Changing an antibody Fv against a bacterial YkuD domain

The target was a bacterial YkuD domain-containing protein, of which the sequence here may be a single domain. The site was made almost entirely of loops, mixing glycines with charged, polar and hydrophobic side chains.

Target: MGLVFLIKSIKSDLAEGYLIWPEMGLESQAISGPYGKGELPNGIYNVPRSGLMNKYGKKGFCDLSGNCWFQYIEPQFITDRTELGIHPDGNVPGTLGCIGLLDSDTNSWLEAFKSLPNGHIESLEVVEHYT

Starting Fv: VH: DVKLVESGGGLVKLGGSLKLSCAASGFTFSSYVMSWVRQTPEKRLELVAVIGVNGIKKYYPDTVKGRFTISRDNAQNTLYLQMSSLKSEDTALYYCAREEERGYGYIVYWGQGTTLTVSS VL: DVVMTQTPLSLPVSLGDQASISCRSSQSLLFMEGVNFLHWYLQKPGQSPKLLIYKASNRYSGVPDRFSGSGSGTDFTLKISRVEAEDLGVYFCSQSYEILDTFGGGTKLEIK

Backbone model:
């Protein structure tokens, strides 16, 4: 059972919702957009373990606790969007289309991605569920 | 009103030690990345320590790494800077600073500073 | 280390003049083609630094519109369209692209 980015609202190209990883027991508030081309498209993405990057010292990829990382995600559909990923967003909410985690401490997410075996490819579904 | 009040500065011999304190009020202290910024007699500004909101991750420039330790007590709303092996280059006005979360790391709130003088 | 270089070091002006201060960084401060992690501060005599401009071009709350910032990547400019007496002091640029912020050497605005 893979990740789900559950979009609850979109305003002015900013998607707000939850990133959920049931197998790891993780659920966090997350955003995508509004910069660039707005929020990332709905659909299925690959989450390759090999796409996890250390972003030490690069403040735009750091949460307020100092965890700095970026997890690449690969669309499984045709799109002009490139270099999409999941990363901490402890600053003013907003990304260039990546999924930004709003937690002040994202260490549990970082450790969950690190726990995937080498060569593993996890799945992510991006889906809207307005209520 | 946000208030940051530094204390503990003074005159210290070369190689000595001193601990600075910063009392914070008017905001939720545990929600903010905090830092120490010093200003030399030549008026140059240098960030010397940064601490994450939970007090675990700490960052120092090479000029002070291994000699300075930043810490925080979120229950007492207090930031600290423990300084050791002090050098003449450490003579400065030391500011407590609140890093703006969600502001890409800029600083809005500074204390008034506390002066450290290192003498031979 | 990101090195921040300001010019000029001293800038004498008359009241009402335009003033322009340059800041260069040793590496790009542009994050993901959208945000420049470059900020401007004013330190008046006897005071702590105060934020003027954040993210290269955004005026902080309460800052007069005679202050403007521009530039991207490695080259940035602060302009004051009509210098007033209260603008006297030392101007610093800083980068926050790296978690360890660094500051320019300062520019002293002097009114003749």
């Amino acid at each position: 059972m893979g990740l789900v980015f559950l979009i609850k609202s979109i305003k002015s190209d900013l998607a707000e919702g939850y990133l959920i990883w049931p197998e790891m027991g993780l659920e966090s508030q997350a955003i995508s957009g509004p910069y660039g081309k707005g929020e990332l498209p709905n659909g299925i993405y690959n989450v390759p373990r090999s796409g996890l990057m250390n972003k030490y010292g690069k403040k735009g990829f750091c949460d307020l606790s100092g965890n700095c990382w970026f997890q690449y995600i690969e669309p499984q559909f045709i799109t002009d969007r490139t270099e999409l990923g999941i990363h901490p967003d402890g600053n003013v909410p907003g990304t260039l289309g990546c999924i930004g985690l709003l937690d002040s401490d994202t260490n549990s997410w970082l450790e969950a991605f690190k726990s995937l075996p080498n060569g593993h490819i996890e799945s992510l579904e991006v889906v809207e569920h307005y209520t | 009103d946000v208030k940051l009040v530094e204390s503990g500065g003074g005159l210290v011999k070369l190689g000595g030690s001193l601990k600075l304190s910063c009392a914070a009020s008017g905001f939720t202290f545990s929600s903010y990345v905090m830092s120490w910024v010093r200003q030399t007699p030549e008026k140059r500004l240098e960030l010397v320590a940064v601490i994450g909101v939970n007090g675990i991750k700490k960052y120092y420039p090479d000029t002070v790494k291994g000699r300075f330790t930043i810490s925080r007590d979120n229950a007492q709303n207090t930031l600290y800077l423990q300084m050791s092996s002090l050098k003449s280059e450490d003579t400065a006005l030391y500011y407590c600073a609140r890093e703006e979360e969600r502001g890409y790391g800029y600083i809005v709130y500074w204390g008034q500073g506390t002066t450290l003088t290192v003498s031979s | 280390d990101v090195v921040m270089t300001q010019t000029p070091l001293s800038l004498p002006v008359s009241l009402g003049d335009q003033a322009s201060i340059s800041c260069r960084s040793s590496q790009s401060l542009l994050f993901m083609e959208g945000v420049n992690f470059l900020h401007w501060y004013l330190q008046k005599p006897g005071q702590s630094p105060k934020l003027l401009i954040y993210k290269a071009s955004n005026r902080y709350s309460g800052v007069p519109d005679r202050f403007s910032g521009s530039g991207s990547g490695t080259d940035f400019t602060l302009k004051i369209s009509r210098v007033e007496a209260e603008d006297l002091g030392v101007y610093f640029c800083s980068q926050s692209y790296e978690i360890l912020d660094t500051f320019g050497g300062g520019t002293k605005l002097e009114i003749k």

All structures and outcomes here were computed, and none was measured in the lab. Numbering runs sequentially along each chain. Binder residues are marked VH or VL, and the others belong to the target. Each trial was built on and compared with the incumbent, the best design up to that point.

Trial 1 combined VH G103L/Y104V with VL E98Q. In CDR-H3, VH Gly103 grazed Asn91 and VH Tyr104 packed against it, while VL Glu98 in CDR-L3 formed a salt bridge with Lys58. The set was predicted to destabilize the complex severely and was dropped. No reliable pose emerged, and the three changes could not be judged separately.

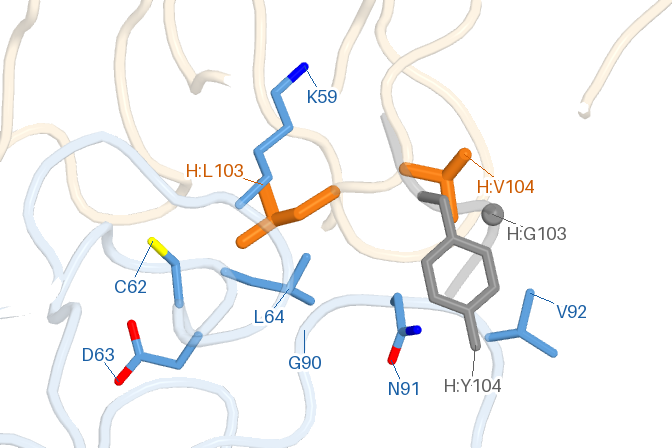
VH G103L/Y104V near Lys59, Leu64 and Asn91, with old side chains gray, new ones orange and target residues blue. Throughout, dashed lines are the polar contacts of just the one model drawn; the description keeps to bonds found in a majority of the models.

Trial 2 made VL E98Y alone, replacing the acidic partner of Lys58 with an aromatic ring. A large destabilization was predicted, so the starting design stayed. The variant's placement was too uncertain to show whether the lost charge, the added bulk or something else mattered.

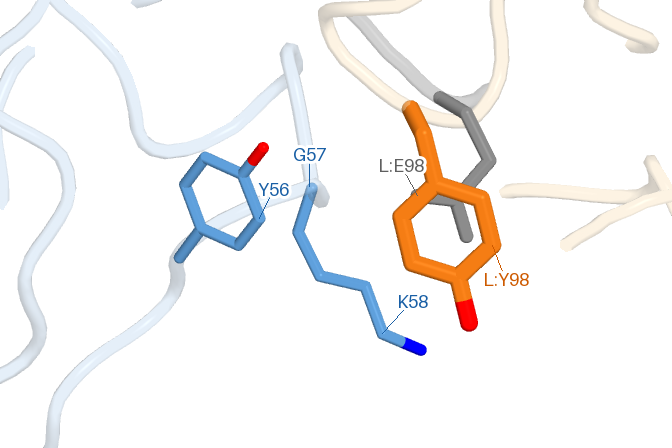
VL E98Y beside Tyr56, Gly57 and Lys58.

Trial 3 was VL V35T, at a CDR-L1 valine with no consistent target contact. It was predicted to destabilize the complex greatly and was discarded. There was no dependable pose, and the original contacts did not explain the result. Threonine is shaped like valine but swaps a methyl for a hydroxyl, so this spot may prefer a nonpolar group.

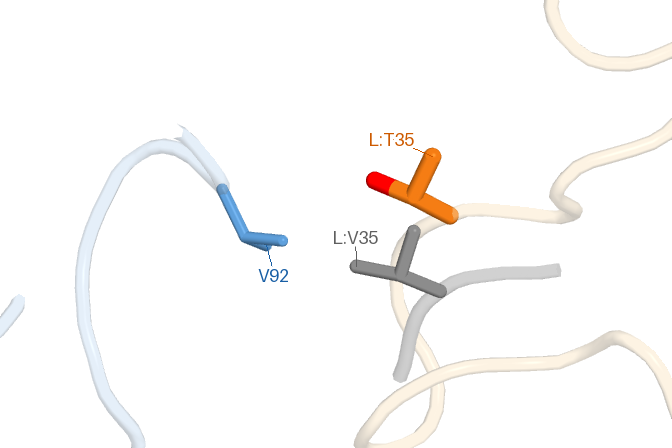
VL V35T next to Val92.

Trial 4 tested VL Y97H. This CDR-L3 tyrosine lay against Lys58 and shared a backbone hydrogen bond with Lys59. The prediction was a much less stable complex, and tyrosine stayed. The variant could not be placed with confidence. Histidine has the same backbone groups, so the likelier problem was its smaller, more polar ring, a poorer cover for a lysine's hydrocarbon stem.

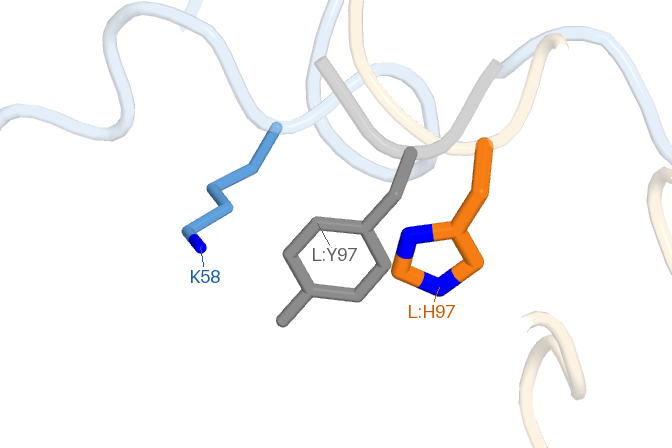
VL Y97H alongside Lys58.

In trial 5 the change was VH K57V, where the CDR-H2 lysine packed against Ser65 and Gly66 and hydrogen-bonded to Asn67. Valine was predicted to destabilize the complex sharply and was not kept. No clear binding mode remained. A short, nonpolar side chain presumably could not replace lysine's reach along this polar loop.

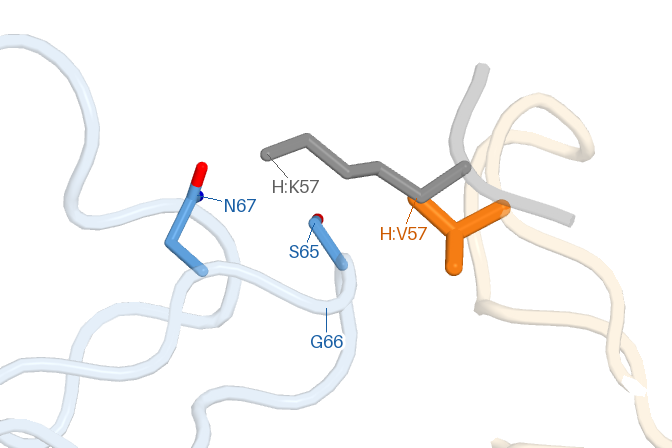
VH K57V with Ser65, Gly66 and Asn67.

Trial 6 joined VH Y104L to VL S96G/L100P. VH Tyr104 rested on Asn91 and VL Ser96 on Lys59, whereas VL Leu100 had no lasting contact. Together they were predicted to destabilize the complex badly, and all were dropped. The pose was unresolved. Glycine loosens a backbone and proline restricts it, so CDR-L3 may have been reshaped, though no change was isolated.

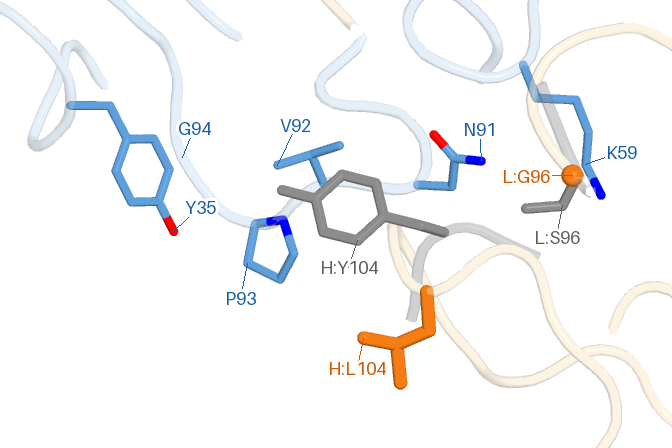
VH Y104L and VL S96G near Lys59, Asn91 and Val92.

Trial 7 paired VL V35T/E98Y, changing the valine that lacked a steady contact and the glutamate that bridged to Lys58. Heavy destabilization was again predicted, leaving the incumbent in place. No credible pose appeared, so neither change seemed to compensate for the other.

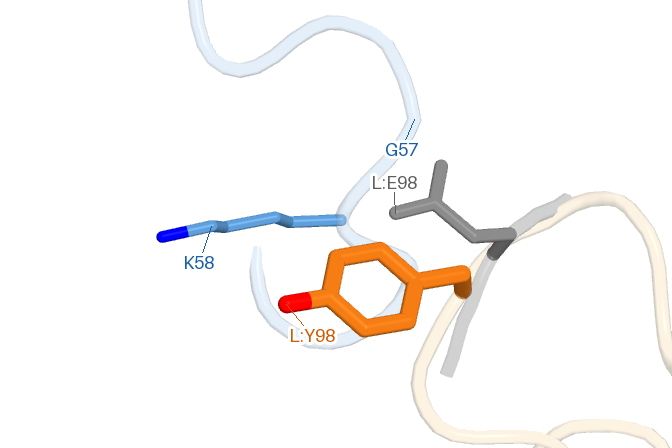
VL E98Y near Gly57 and Lys58.

Trial 8 made VL F31L/E98S. VL Phe31 in CDR-L1 sat against Gly60 and Phe61, and VL Glu98 still paired with Lys58. The two changes were predicted to destabilize the complex by a wide margin and were rejected. The variant found no settled position. Leucine may have covered the exposed glycine backbone less well than a flat ring, but the serine could equally have been responsible.

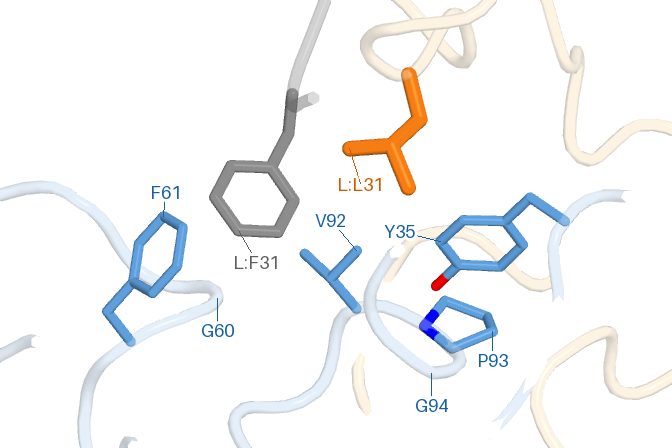
VL F31L facing Gly60, Phe61 and Val92.

Trial 9 combined VH N54S with VL M32I/S96Y. VH Asn54 hydrogen-bonded to Ser65 and Asp105, VL Met32 packed against Phe61 and Leu96, and VL Ser96 touched Lys59. This set was predicted to leave the complex far less stable and went no further. Without a trustworthy pose, a shortened hydrogen-bonding group, a stiffer branched side chain and a bulky new ring were all possible causes.

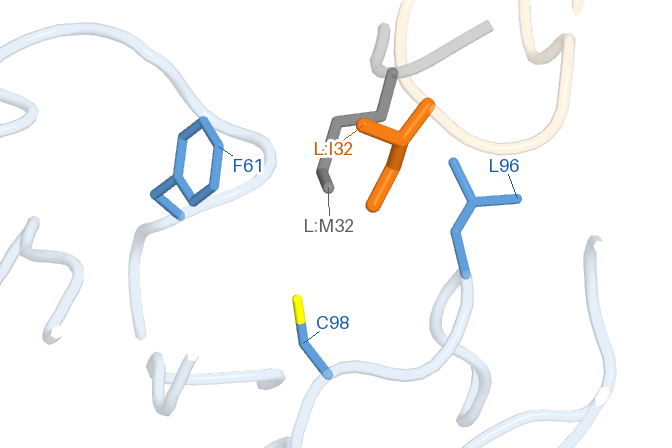
VL M32I, overlaid on the earlier design's pose, near Phe61, Leu96 and Cys98.

Trial 10 was VH Y59F/Y104I. VH Tyr59 in CDR-H2 packed against Tyr56 and hydrogen-bonded to the Gly66 backbone, and VH Tyr104 leaned on Asn91. The pair was predicted to stabilize the complex and became the incumbent. VH Phe59 packed against Tyr56 and Gly66, while VH Ile104 only brushed Lys59, Gly90 and Asn91. VH Arg102 also gained a hydrogen bond to the backbone of target Asp103. The ring at VH 59 apparently sufficed without its hydroxyl, and the smaller VH 104 may have let CDR-H3 settle differently. Neither could be credited alone, and the valine and leucine tried earlier at VH 104 had come with other changes.

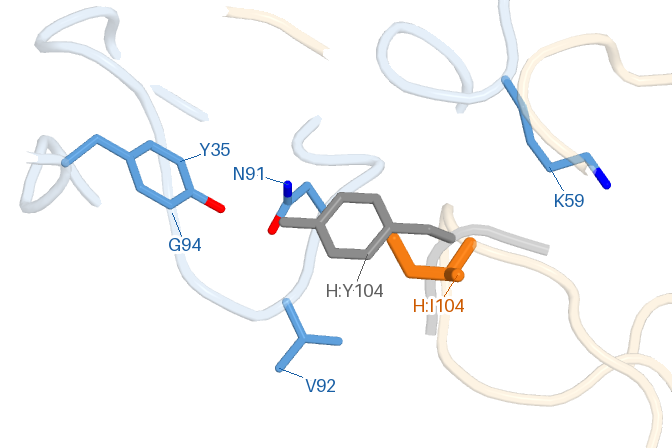
VH Y104I among Lys59, Asn91 and Val92.

Trial 11 tried VL E98L, at the glutamate that formed the salt bridge with Lys58. Leucine was predicted to stabilize the complex and was carried forward. It packed against Lys58 instead. Exposed salt bridges often gain little over interactions with water, so covering the lysine's stem may have been worth more. That alone would not explain trial 2, since tyrosine can also pack, but the VH background had changed in between.

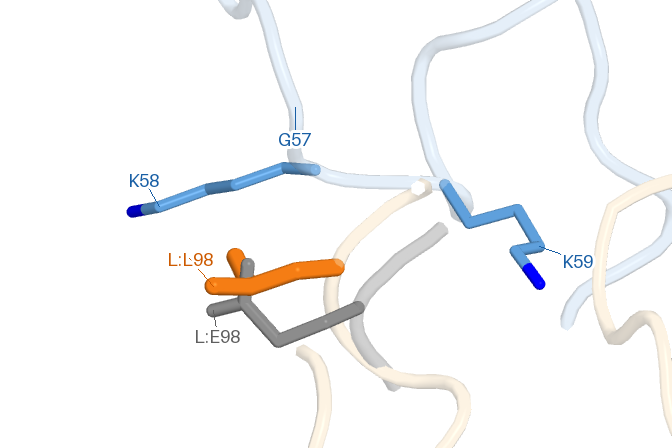
VL E98L by Gly57, Lys58 and Lys59.

Trial 12 made VL G34I/L98Y/D101A. VL Gly34 in CDR-L1 just reached Pro93, VL Leu98 lay on Lys58, and VL Asp101 in CDR-L3 formed a salt bridge with Lys59. A more stable complex was predicted, and all three entered the incumbent. VL Ile34 packed against Tyr35, Gly94 and Leu96, VL Tyr98 stayed on Lys58, and VL Ala101 had no regular contact. VH Arg102 traded hydrogen bonds to the backbone of target Leu101, Leu102 and Asp103 for a salt bridge with Asp89. Lys59 kept an acidic partner in VH Glu99, which may have made the aspartate dispensable. Tyrosine at VL 98 was now accommodated, unlike in trials 2 and 7, suggesting that its effect depended on the surrounding sequence.

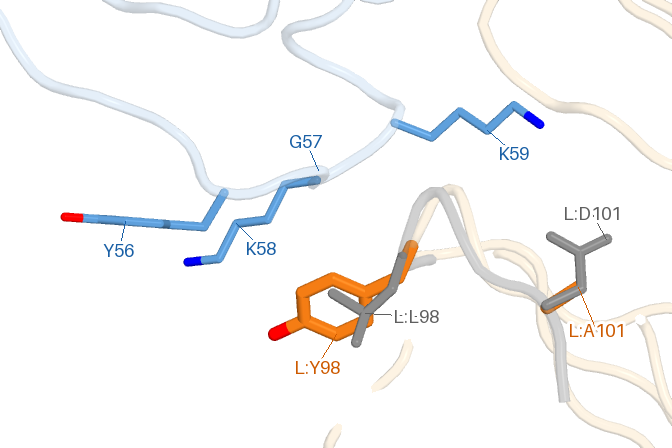
VL L98Y/D101A with Tyr56, Gly57, Lys58 and Lys59.

Trial 13 tested VH G52K/G105A. VH Gly52 in CDR-H2 lightly touched Leu64 and Ser65, and VH Gly105 in CDR-H3 skimmed Lys59. The pair was predicted to destabilize the complex drastically, so both glycines stayed. No convincing pose was found. Either site may have lacked room for a side chain or needed glycine's backbone freedom.

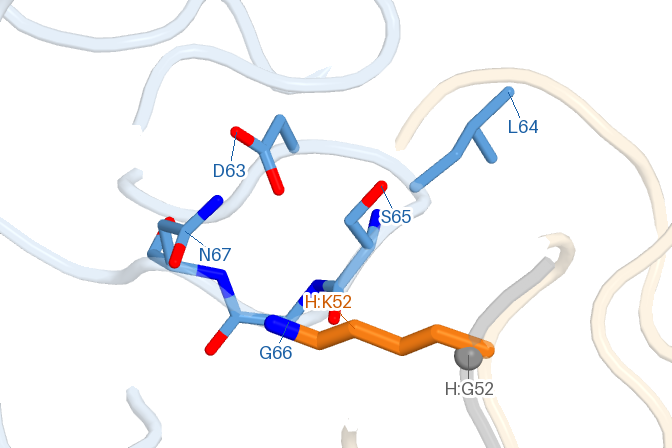
VH G52K, overlaid on the earlier design's pose, near Leu64, Ser65 and Gly66.

Trial 14 was the reversion VL I34G, removing the side chain that packed against Tyr35, Gly94 and Leu96. Predicted stability was essentially unchanged, and the incumbent kept isoleucine. Glycine made no sustained contact, while VH Arg102 left Asp89 and regained its earlier backbone hydrogen bonds. The two arrangements seemed about equivalent, so the gain in trial 12 probably came from VL L98Y, VL D101A or both.

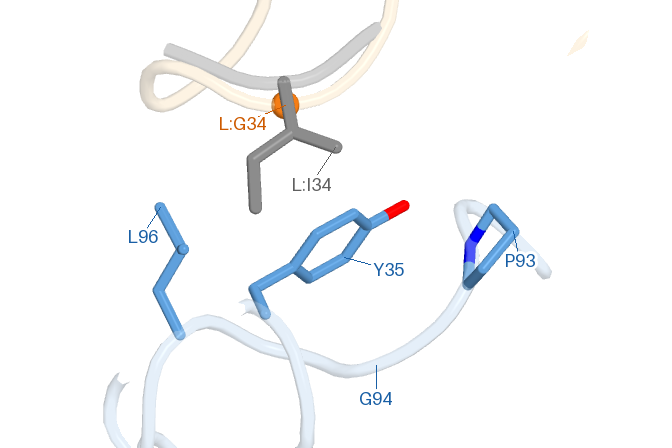
VL I34G near Tyr35, Pro93, Gly94 and Leu96.

Trial 15 combined VH V53K with VL F31Y. VH Val53 in CDR-H2 packed against Leu64 and shared a backbone hydrogen bond with it, and VL Phe31 contacted Gly60, Phe61 and Val92. These changes were predicted to destabilize the complex strongly and were set aside. The binding geometry was left undefined. Each put a polar group at a largely nonpolar contact, a plausible cost that could not be assigned to either alone.

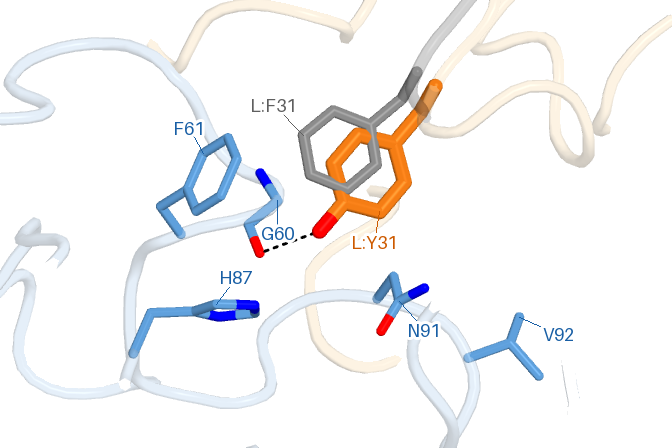
VL F31Y beside Gly60, Phe61, His87 and Val92.

The best design overall came from trial 12 and carried VH Y59F/Y104I and VL G34I/E98Y/D101A. It was predicted to form a far more stable complex than the start, although confidence in the modelled interface was only moderate.

Final Fv: VH: DVKLVESGGGLVKLGGSLKLSCAASGFTFSSYVMSWVRQTPEKRLELVAVIGVNGIKKFYPDTVKGRFTISRDNAQNTLYLQMSSLKSEDTALYYCAREEERGIGYIVYWGQGTTLTVSS VL: DVVMTQTPLSLPVSLGDQASISCRSSQSLLFMEIVNFLHWYLQKPGQSPKLLIYKASNRYSGVPDRFSGSGSGTDFTLKISRVEAEDLGVYFCSQSYYILATFGGGTKLEIK

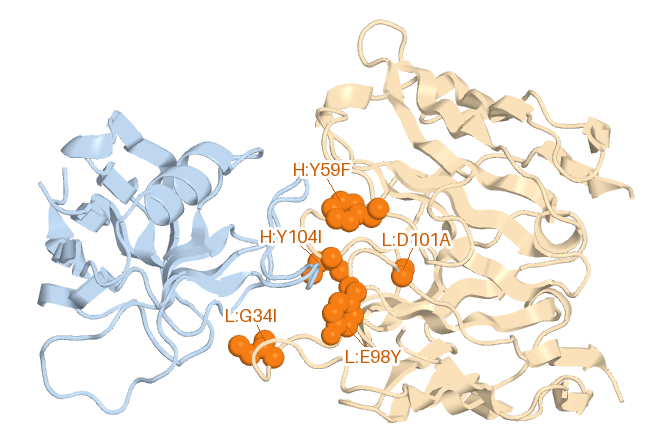
The whole final complex, with the target pale blue, the binder pale orange and side chains that differ from the start as orange spheres.

Around Lys58, the predictions favored packing, with tyrosine at VL 97 and, in the later backgrounds, leucine or tyrosine at VL 98. Lys59 kept its salt bridge to VH Glu99 but did not need VL Asp101. Backbone hydrogen bonds from VL Tyr97 and VL Ile99 held the same target loop.

Elsewhere, the favored design put nonpolar side chains on nonpolar surface: VH Val33 and VH Val53 on Leu64, and VL Phe31, Met32, Val35 and Phe37 around target Phe61 and Val92. VH Phe59 and the long VH Lys57 covered Gly66, while VH Asn54 supplied hydrogen bonds to Ser65 and Asp105, and VH Arg102 reached Asp89. VH 104 accepted isoleucine, and VL 34 took isoleucine or glycine about equally.

The clearest things to avoid, each predicted to be costly alone in the starting design, were threonine at VL 35, histidine at VL 97, valine at VH 57 and tyrosine at VL 98, the last being accepted only after other changes. With less certainty, since they were tested only in combinations, the predictions also argued against enlarging the glycines at VH 52 and VH 105 or adding polarity at VH 53 and VL 31.